# Nanobody design against a Geobacillus DUF5082 protein

The surface covered by the nanobody was largely helical, with nonpolar patches bordered by charged side chains. It belonged to a DUF5082 domain-containing protein from Geobacillus, possibly representing just one domain. Every structure and binding outcome described here was computed, and none was measured.

Target sequence: MSEEHEIGEGIQVSSTLESIEKEIKRRAYETAISILRSYQGQVHEAMGEFRDGIRSFHRANDEYIPHWQGEAREAYEWIYADLKQLETRIGTTADELVDEISREIARLRRKIEEL

Starting nanobody: QVQLQESGGGLVQAGGSLRLSCAASAATAGFAFWGWYRQAPGKERAAAAAADAAGNTLAADSVKGRFTISRDNAKNTVYLQMNSLKPEDTAVYYCAALTVLGGDRYYWGQGTQVTVSS

Structure prediction before any mutation:
């Protein structure tokens, strides 16, 4: 008569082994959710730092721009417009990424409820 | 798609030691569950040693104290250190992993033969 063994043994097993497998899966889903939440936080922090950098760049030049003329002023205005457009594109991409992560978190929570 | 490749198997005398390696094509930090299974001739595949994402380990009673499982995420490699080997440890050893992001997926290597002679 074969003995029942811990997870992954070759014998079709009792409800106790099924219970251990469910706990391992529950733990795996919870850990994945924690990692995904941490990544969302990192995305938000990075975007905040990026936006702060653009604002600081503009503020630092705001005191001097009225004294610039001709080509120098035009070059600054083009650079700042490009930075603002880049901010918008990166912000949209970051929002889409955060939304994808939120959907995965919701899926993982459903998997936990189904255990 | 994760690919797992075992190495380190071979022939060893009883009482000896072997270290199995399993190289993964994806980050091993993402494994929710990972470990080593073995299949002796005429037997079903069974877990030898395994670990969950938190580092909790599980080992078959027949190998407790003799087999140690570990993971090196910098190298994307998992290991099985086998000490005090016995003839009944003779089997094909398989590396296995579970990932859960985007759906549960189980991966298996092709296996490496371990033969322990008397």
């Amino acid at each position: 008569m074969s003995e029942e063994h811990e997870i992954g043994e070759g014998i079709q097993v009792s409800s106790t082994l099924e219970s251990i497998e469910k706990e391992i899966k529950r733990r795996a889903y919870e850990t994945a959710i924690s990692i995904l939440r941490s990544y969302q936080g990192q995305v938000h922090e990075a975007m905040g730092e990026f936006r702060d950098g653009i604002r600081s760049f503009h503020r630092a030049n705001d005191e001097y721009i009225p004294h610039w003329q001709g080509e120098a002023r035009e070059a600054y205005e083009w650079i700042y417009a490009d930075l603002k457009q880049l901010e918008t594109r990166i912000g949209t991409t970051a929002d889409e990424l955060v939304d994808e992560i939120s959907r995965e978190i919701a899926r993982l929570r459903r998997k936990i409820e189904e255990l | 798609q994760v690919q797992l490749q075992e190495s380190g198997g071979g022939l060893v005398q009883a009482g000896g030691s072997l270290r199995l390696s399993c190289a993964a094509s994806a980050a091993t930090a993402g494994f929710a569950f990972w470990g080593w299974y073995r299949q002796a001739p005429g037997k079903e595949r069974a877990a030898a040693a395994a670990a969950d994402a938190a580092g909790n380990t599980l080992a078959a009673d027949s190998v407790k104290g003799r087999f140690t499982i570990s993971r090196d995420n910098a190298k994307n490699t998992v290991y099985l250190q086998m000490n005090s080997l016995k003839p009944e440890d003779t089997a094909v050893y398989y590396c296995a992993a579970l990932t859960v992001l985007g759906g549960d997926r189980y991966y298996w290597g092709q296996g490496t033969q371990v033969t322990v002679s008397s």

Numbering runs sequentially along each chain, without an antibody scheme. Initially, the binder's CDR1 lay against target Ile24 and Ala28, while CDR3 reached target Lys25, Tyr29, Leu36, Glu104 and Arg107. Each candidate was made by mutating the best design so far, called the reference, and was compared with it.

## 1. A32H, L58M and D104Q

With A32H, L58M and D104Q, the modelled interface deteriorated sharply, and the binder could not be placed reliably. In CDR1, Ala32 had rested against target Ala28, where histidine may have been a poor fit. In CDR3, Asp104 had hydrogen-bonded to target Tyr29, and glutamine removed its charge. CDR2's Leu58 had lacked a stable contact.

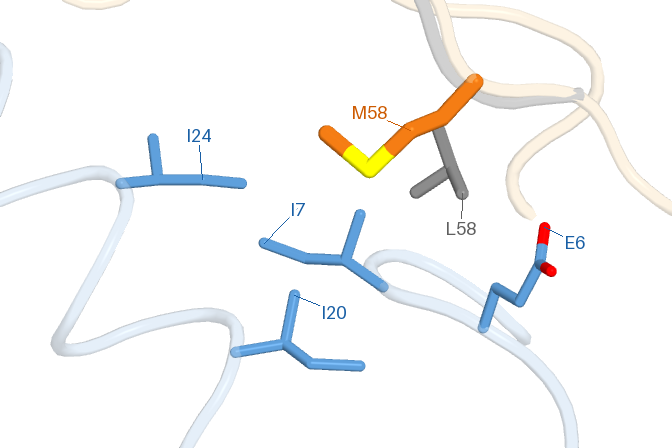
L58M laid onto the earlier pose near target Ile20 and Ile24, with the old side chain gray, the new one orange and target residues blue. Here and below, any dashes link polar atoms that lie close in one sampled model; some don't hold up in repeat predictions, and the text doesn't count them.

## 2. F33Q, A54T and V100E

Combining F33Q, A54T and V100E made the modelled interface far worse, leaving its arrangement uncertain. The binder's Phe33 (CDR1) had covered target Ile24, and Val100 (CDR3) had leaned on target Tyr29. Polar replacements plausibly suited neither hydrophobic site. Ala54 in CDR2 had no consistent partner.

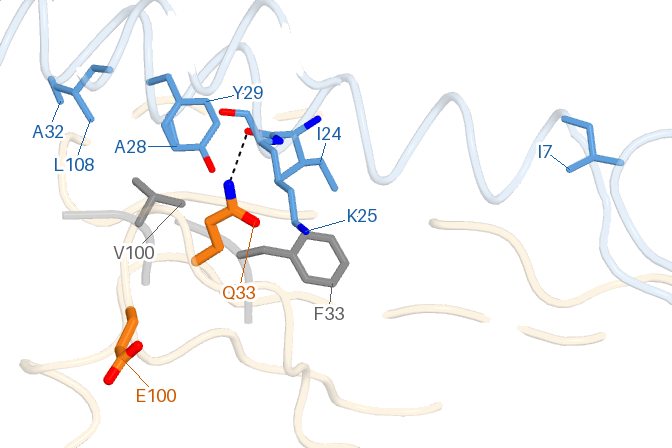
F33Q and V100E with target Ile24, Ala28 and Tyr29.

## 3. F33L, G103A and D104S

The modelled interface deteriorated greatly under F33L, G103A and D104S, with no dependable docking. Leucine kept binder position 33 hydrophobic, but serine may have been too short to inherit Asp104's hydrogen bond to target Tyr29. CDR3's Gly103 had only grazed target Arg107, although alanine could have restricted the loop.

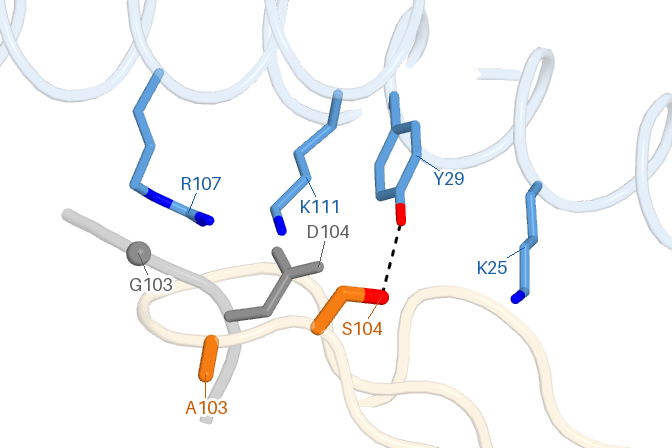
D104S and G103A near target Lys25, Tyr29 and Arg107.

## 4. G102Y and D104F

G102Y and D104F brought a large deterioration in the modelled interface, and no convincing complex emerged. The backbone of binder Gly102 had hydrogen-bonded to target Glu104. An aromatic ring there might have crowded CDR3, while phenylalanine could not reproduce binder Asp104's side-chain bond to target Tyr29.

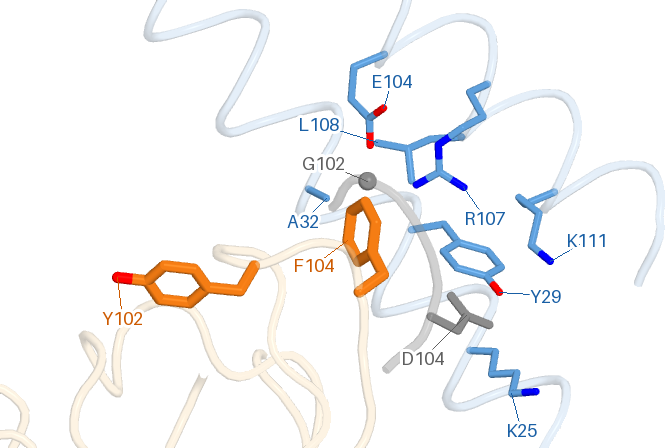
D104F and G102Y laid onto the earlier pose beside target Tyr29, Glu104 and Arg107.

## 5. F33I, L101Y and R105V

With F33I, L101Y and R105V, the modelled interface improved, and this candidate became the reference. Binder Ile33 touched target Arg27 and Ala28 as well as Ile24. Tyr101 in CDR3 kept the old leucine's contact with target Leu36 but exchanged Glu104 for Ala32. Binder position 105 remained without a stable partner.

The binder also shifted, so that its framework Tyr37 hydrogen-bonded to target Glu21 and its Leu58 met target Glu23. A closer fit along the helix may explain the gain, though no single mutation could be credited.

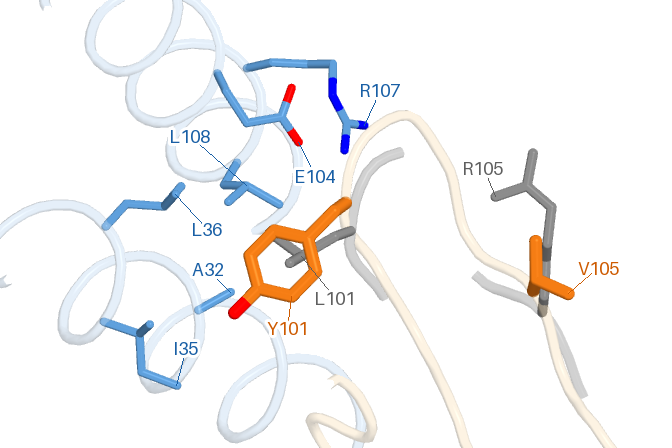
L101Y and R105V with target Ala32, Leu36 and Glu104.

## 6. A53I

A53I alone improved the modelled interface and was carried forward. In CDR2, Ala53 had brushed target Thr31 and Ile35, whereas isoleucine brushed only Thr31. These faint contacts did not explain the gain.

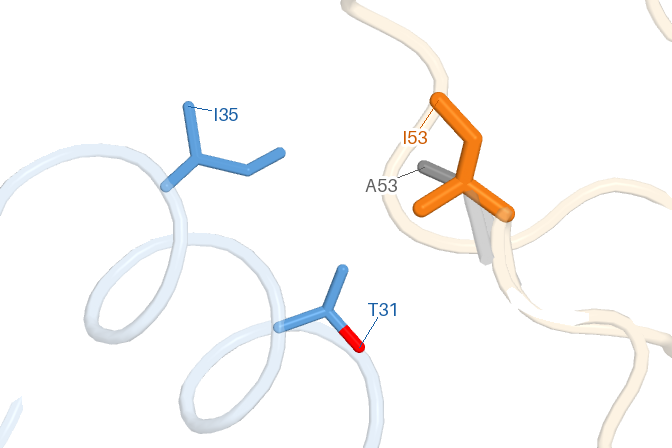
A53I near target Thr31 and Ile35.

## 7. Y101M, G102M and D104E

After Y101M, G102M and D104E, the modelled interface deteriorated. Binder Met101 added target Ile35 to the tyrosine's contacts, and Met102 preserved the backbone bond to target Glu104. The binder's new Glu104 kept its hold on target Tyr29 and formed a salt bridge with Lys25. Meanwhile, CDR2's Asp52 lost its salt bridge with target Arg27. The local additions made the decline hard to explain, though longer side chains may have strained the fit.

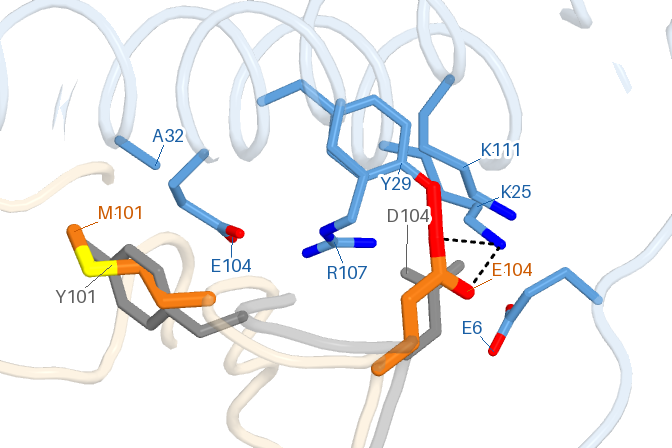
Y101M and D104E with target Lys25, Tyr29 and Ala32, the old binder laid onto the new pose.

## 8. D52P, Y101I and Y106N

D52P, Y101I and Y106N left the modelled interface much worse and the binder's placement unresolved. Proline could not pair with target Arg27 as Asp52 had, and might have distorted CDR2. Isoleucine offered less surface than Tyr101 to target Ala32 and Leu36. In CDR3, Tyr106 had been hydrogen-bonding to target Glu21, possibly beyond asparagine's reach.

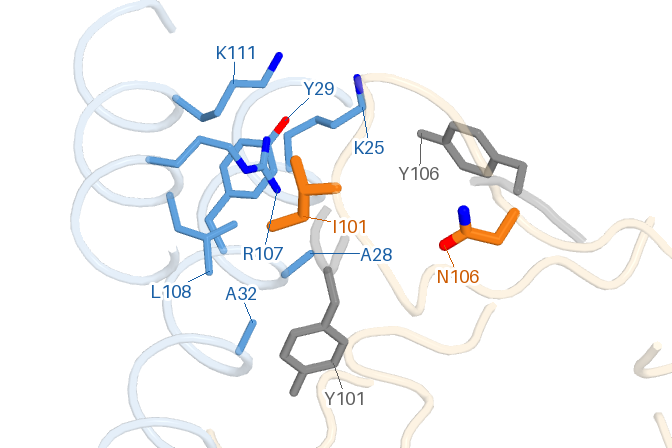
Y101I and Y106N laid onto the earlier pose near target Lys25, Tyr29 and Ala32.

## 9. L58R and A59F

A severe deterioration of the modelled interface followed L58R and A59F in CDR2, with no trustworthy pose. Binder Leu58 had nestled against target Glu23, Ile24 and Arg27, so arginine may have disrupted packing and been repelled by Arg27. Phenylalanine added bulk where binder Ala59 had just skimmed target Ile20.

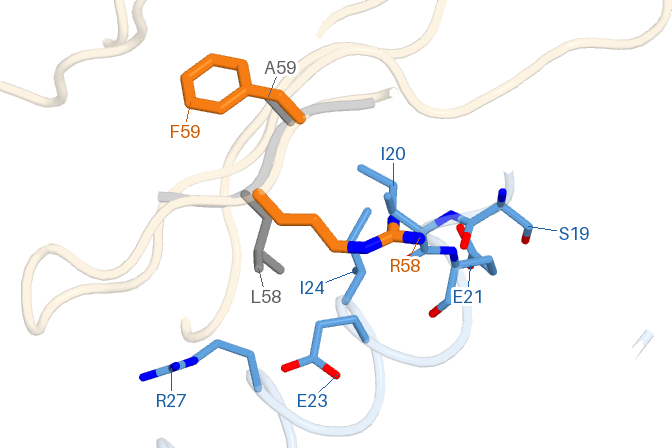
L58R and A59F laid onto the earlier pose beside target Ile20, Glu23, Ile24 and Arg27.

## 10. D52Q, Y101N and G102D

For D52Q, Y101N and G102D, the modelled interface deteriorated heavily, and docking became unreliable. Glutamine removed the binder's charge opposite target Arg27, and asparagine was probably a poor cover for target Ala32 and Leu36. Aspartate also placed a negative charge where binder Gly102 had bonded to the similarly charged target Glu104.

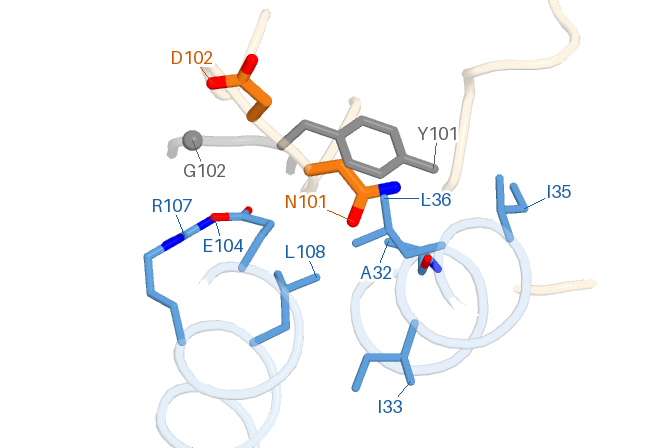
Y101N and G102D laid onto the earlier pose near target Ala32, Leu36 and Glu104.

## 11. A59L and L98E

A59L and L98E greatly worsened the modelled interface, giving no credible arrangement. CDR3's Leu98 had lain against target Ala28, which offered nothing to offset a glutamate's charge. Leucine again enlarged binder position 59 near target Ile20, so crowding was another possible cause.

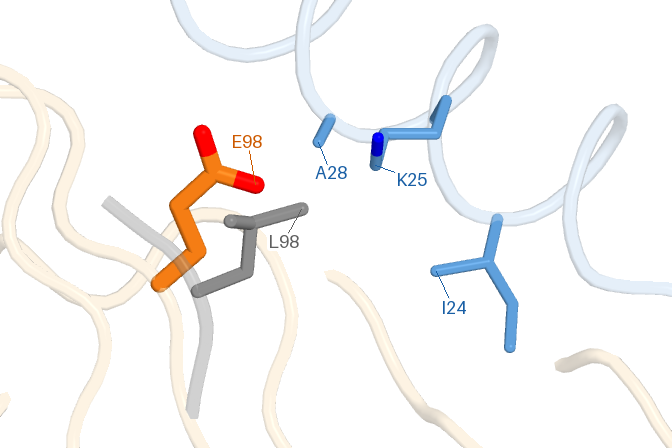
L98E laid onto the earlier pose with target Ile24, Lys25 and Ala28.

## 12. A32N and N56D

The modelled interface improved with A32N and N56D, and both entered the reference. Binder Asn32 rested on target Ala28 as alanine had, while binder Leu98 lost that contact. In CDR2, Asp56 only skirted target Arg27, like the asparagine before it. With no new contact at either position, the gain remained unexplained.

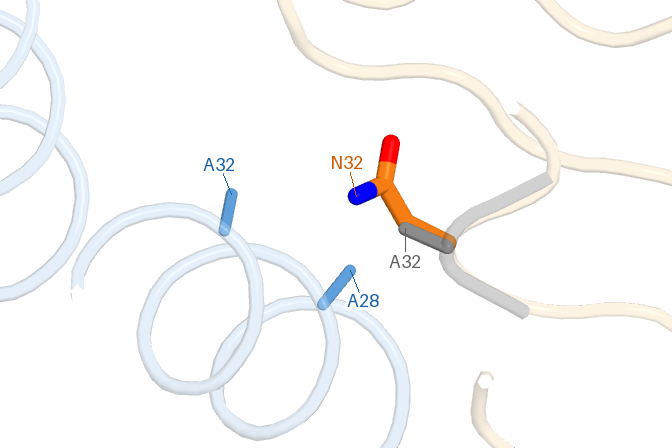
A32N beside target Ala28 and Ala32, the old binder laid onto the new pose.

## 13. D56S

D56S left the modelled interface essentially unchanged, and the reference kept aspartate. Both side chains made only glancing contact with target Arg27, suggesting that a negative charge at this peripheral binder position mattered little.

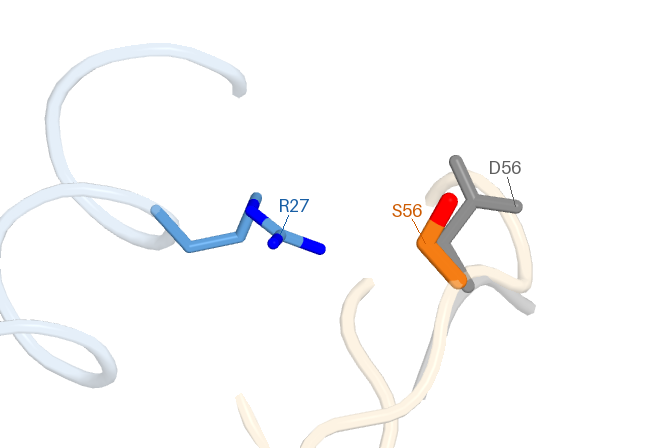
D56S next to target Arg27.

## 14. N32K, D104V and Y106V

Under N32K, D104V and Y106V, the modelled interface deteriorated steeply, with no settled placement. By now, binder Asp104 formed a salt bridge with target Lys25 alongside its bond to Tyr29, and binder Tyr106 lay against Lys25 while bonding to Glu21. Valines could supply none of these polar interactions. Lysine also brought length and charge opposite the small target Ala28.

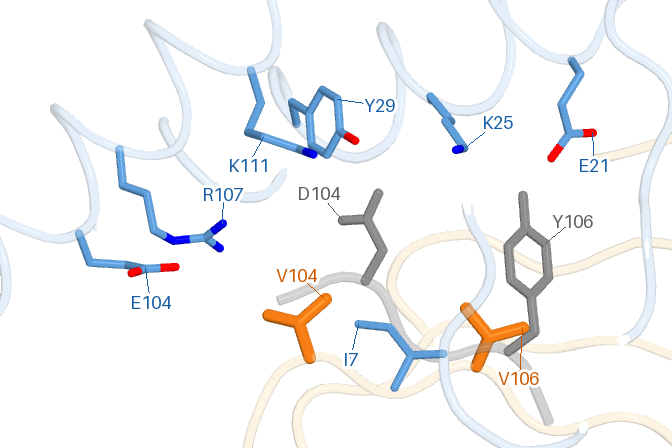
D104V and Y106V laid onto the earlier pose near target Glu21, Lys25 and Tyr29.

## 15. D52T

With D52T, the modelled interface held about level, and the reference stood. Binder Asp52 had pressed against target Arg27 and Thr31, forming a salt bridge with the arginine. Threonine touched both only lightly, and binder Ile33 also lost contact with Arg27. The salt bridge therefore appeared dispensable, perhaps because solvent exposure weakened it.

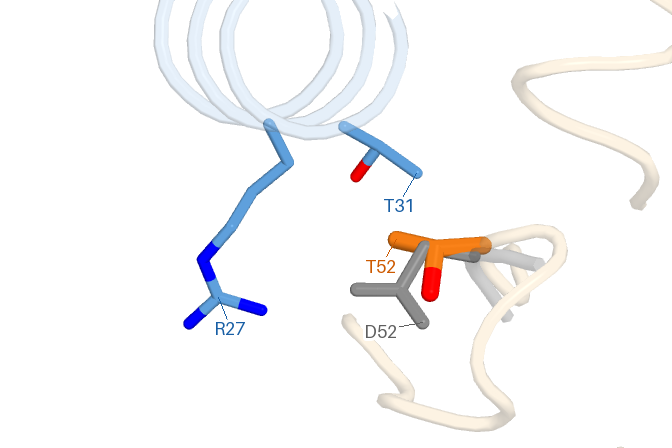
D52T with target Arg27 and Thr31.

## 16. T57D, G102D and D104I

T57D, G102D and D104I caused the modelled interface to deteriorate substantially. In CDR2, Asp57 lost threonine's faint contact with target Arg27. Binder Asp102 traded the backbone bond to target Glu104 for a salt bridge with Arg107, and Ile104 touched target Lys25 and Tyr29 without polar bonds.

The binder shifted, and its Asp52 left target Thr31. Its Val100 met target Ala32 but lost Leu108 and a backbone bond to Arg107. The new salt bridge apparently could not compensate for CDR3's disrupted hydrogen bonds.

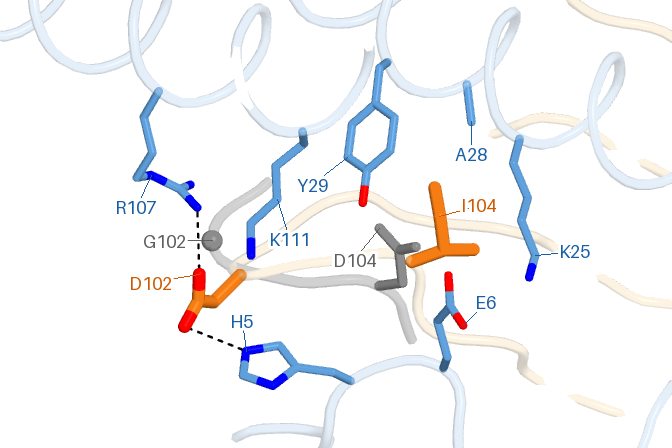
D104I and G102D among target Lys25, Tyr29 and Arg107.

## 17. D56Y and D104G

The modelled interface was far worse with D56Y and D104G, and no reliable complex was predicted. Glycine removed the binder side chain that had engaged target Lys25 and Tyr29. This seemed the likelier cause, although a bulky tyrosine near target Arg27 could also have contributed.

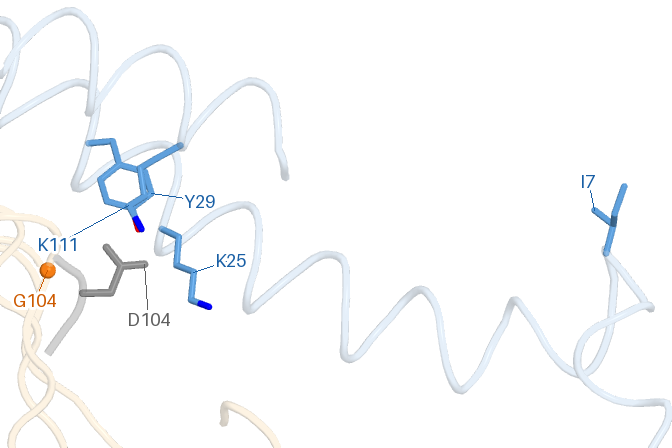
D104G near target Lys25 and Tyr29.

## 18. Y101W

Y101W made no appreciable difference to the modelled interface and was not retained. Tryptophan covered target Ala32 and Leu36 as tyrosine had, and also reached Ile35. However, binder Asp52 lost contact with target Thr31, and binder Asp104 lost its salt bridge with target Lys25. These gains and losses may have cancelled.

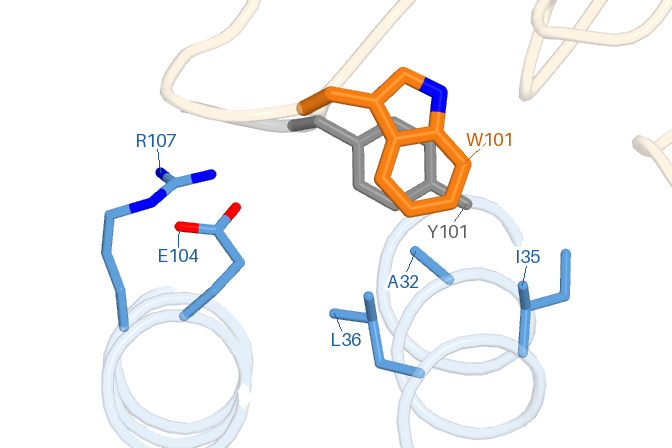
Y101W against target Ala32, Ile35 and Leu36.

## 19. Y106D

Y106D by itself produced a large deterioration in the modelled interface, leaving the binder without a dependable position. Its tyrosine had lain against target Lys25 and hydrogen-bonded to target Glu21. Aspartate lacked both the ring and the hydroxyl, and its charge may have been repelled by Glu21.

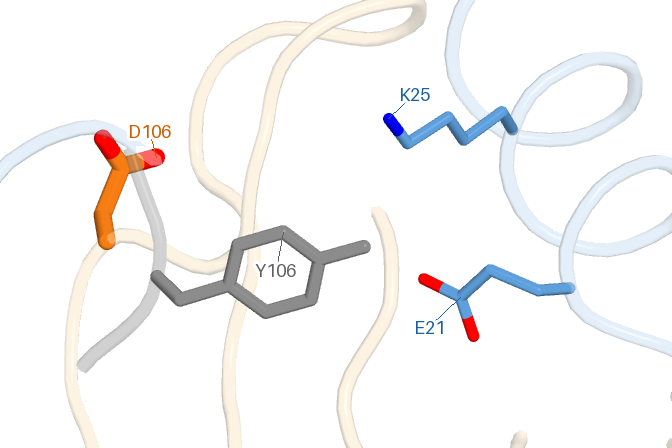
Y106D laid onto the earlier pose beside target Glu21 and Lys25.

## The best design

Candidate 12 was the overall best, carrying A32N, F33I, A53I, N56D, L101Y and R105V. Its modelled interface was far better than the starting one, though predicted with only moderate confidence.

Final nanobody: QVQLQESGGGLVQAGGSLRLSCAASAATAGFNIWGWYRQAPGKERAAAAAADIAGDTLAADSVKGRFTISRDNAKNTVYLQMNSLKPEDTAVYYCAALTVYGGDVYYWGQGTQVTVSS

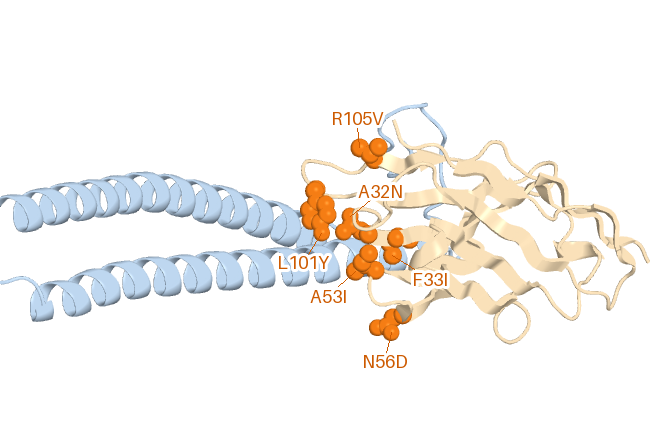
The final complex, with the target pale blue, the binder pale orange and side chains that differ from the start as orange spheres.

## What the predictions favored

The predictions favored hydrophobic cover along the target's helix. Binder Ile33 and Leu58 lay over target Ile24 and Arg27, and Val100 over target Ala28, Tyr29 and Leu108. Tyrosine or tryptophan at binder position 101 suited target Ala32 and Leu36. Isoleucine was preferred to alanine at binder position 53, for unclear reasons. The framework also contributed, with Tyr37 bonding to target Glu21 and Arg45, Ala47 and Trp108 meeting target Ile11, Val13, Ser14 and Ile20 between them.

The favored polar contacts centered on CDR3. Binder Tyr106, spanning target Glu21 and Lys25, had the clearest support. Asp104 against target Tyr29 was also favored: every candidate replacing it fared worse, although each carried other mutations. The best design also kept backbone bonds from binder Val100 and Gly102 to target Arg107 and Glu104, respectively.

The predictions argued against aspartate at binder position 106. Less certainly, because these mutations came in combinations, they disfavored polar or charged residues at positions 33, 58, 98, 100 and 101, and larger residues at 59 and 102. Charges near target Arg27 seemed optional, since binder positions 52 and 56 tolerated threonine and serine, respectively. An added salt bridge was not in itself a sign of stronger predicted binding.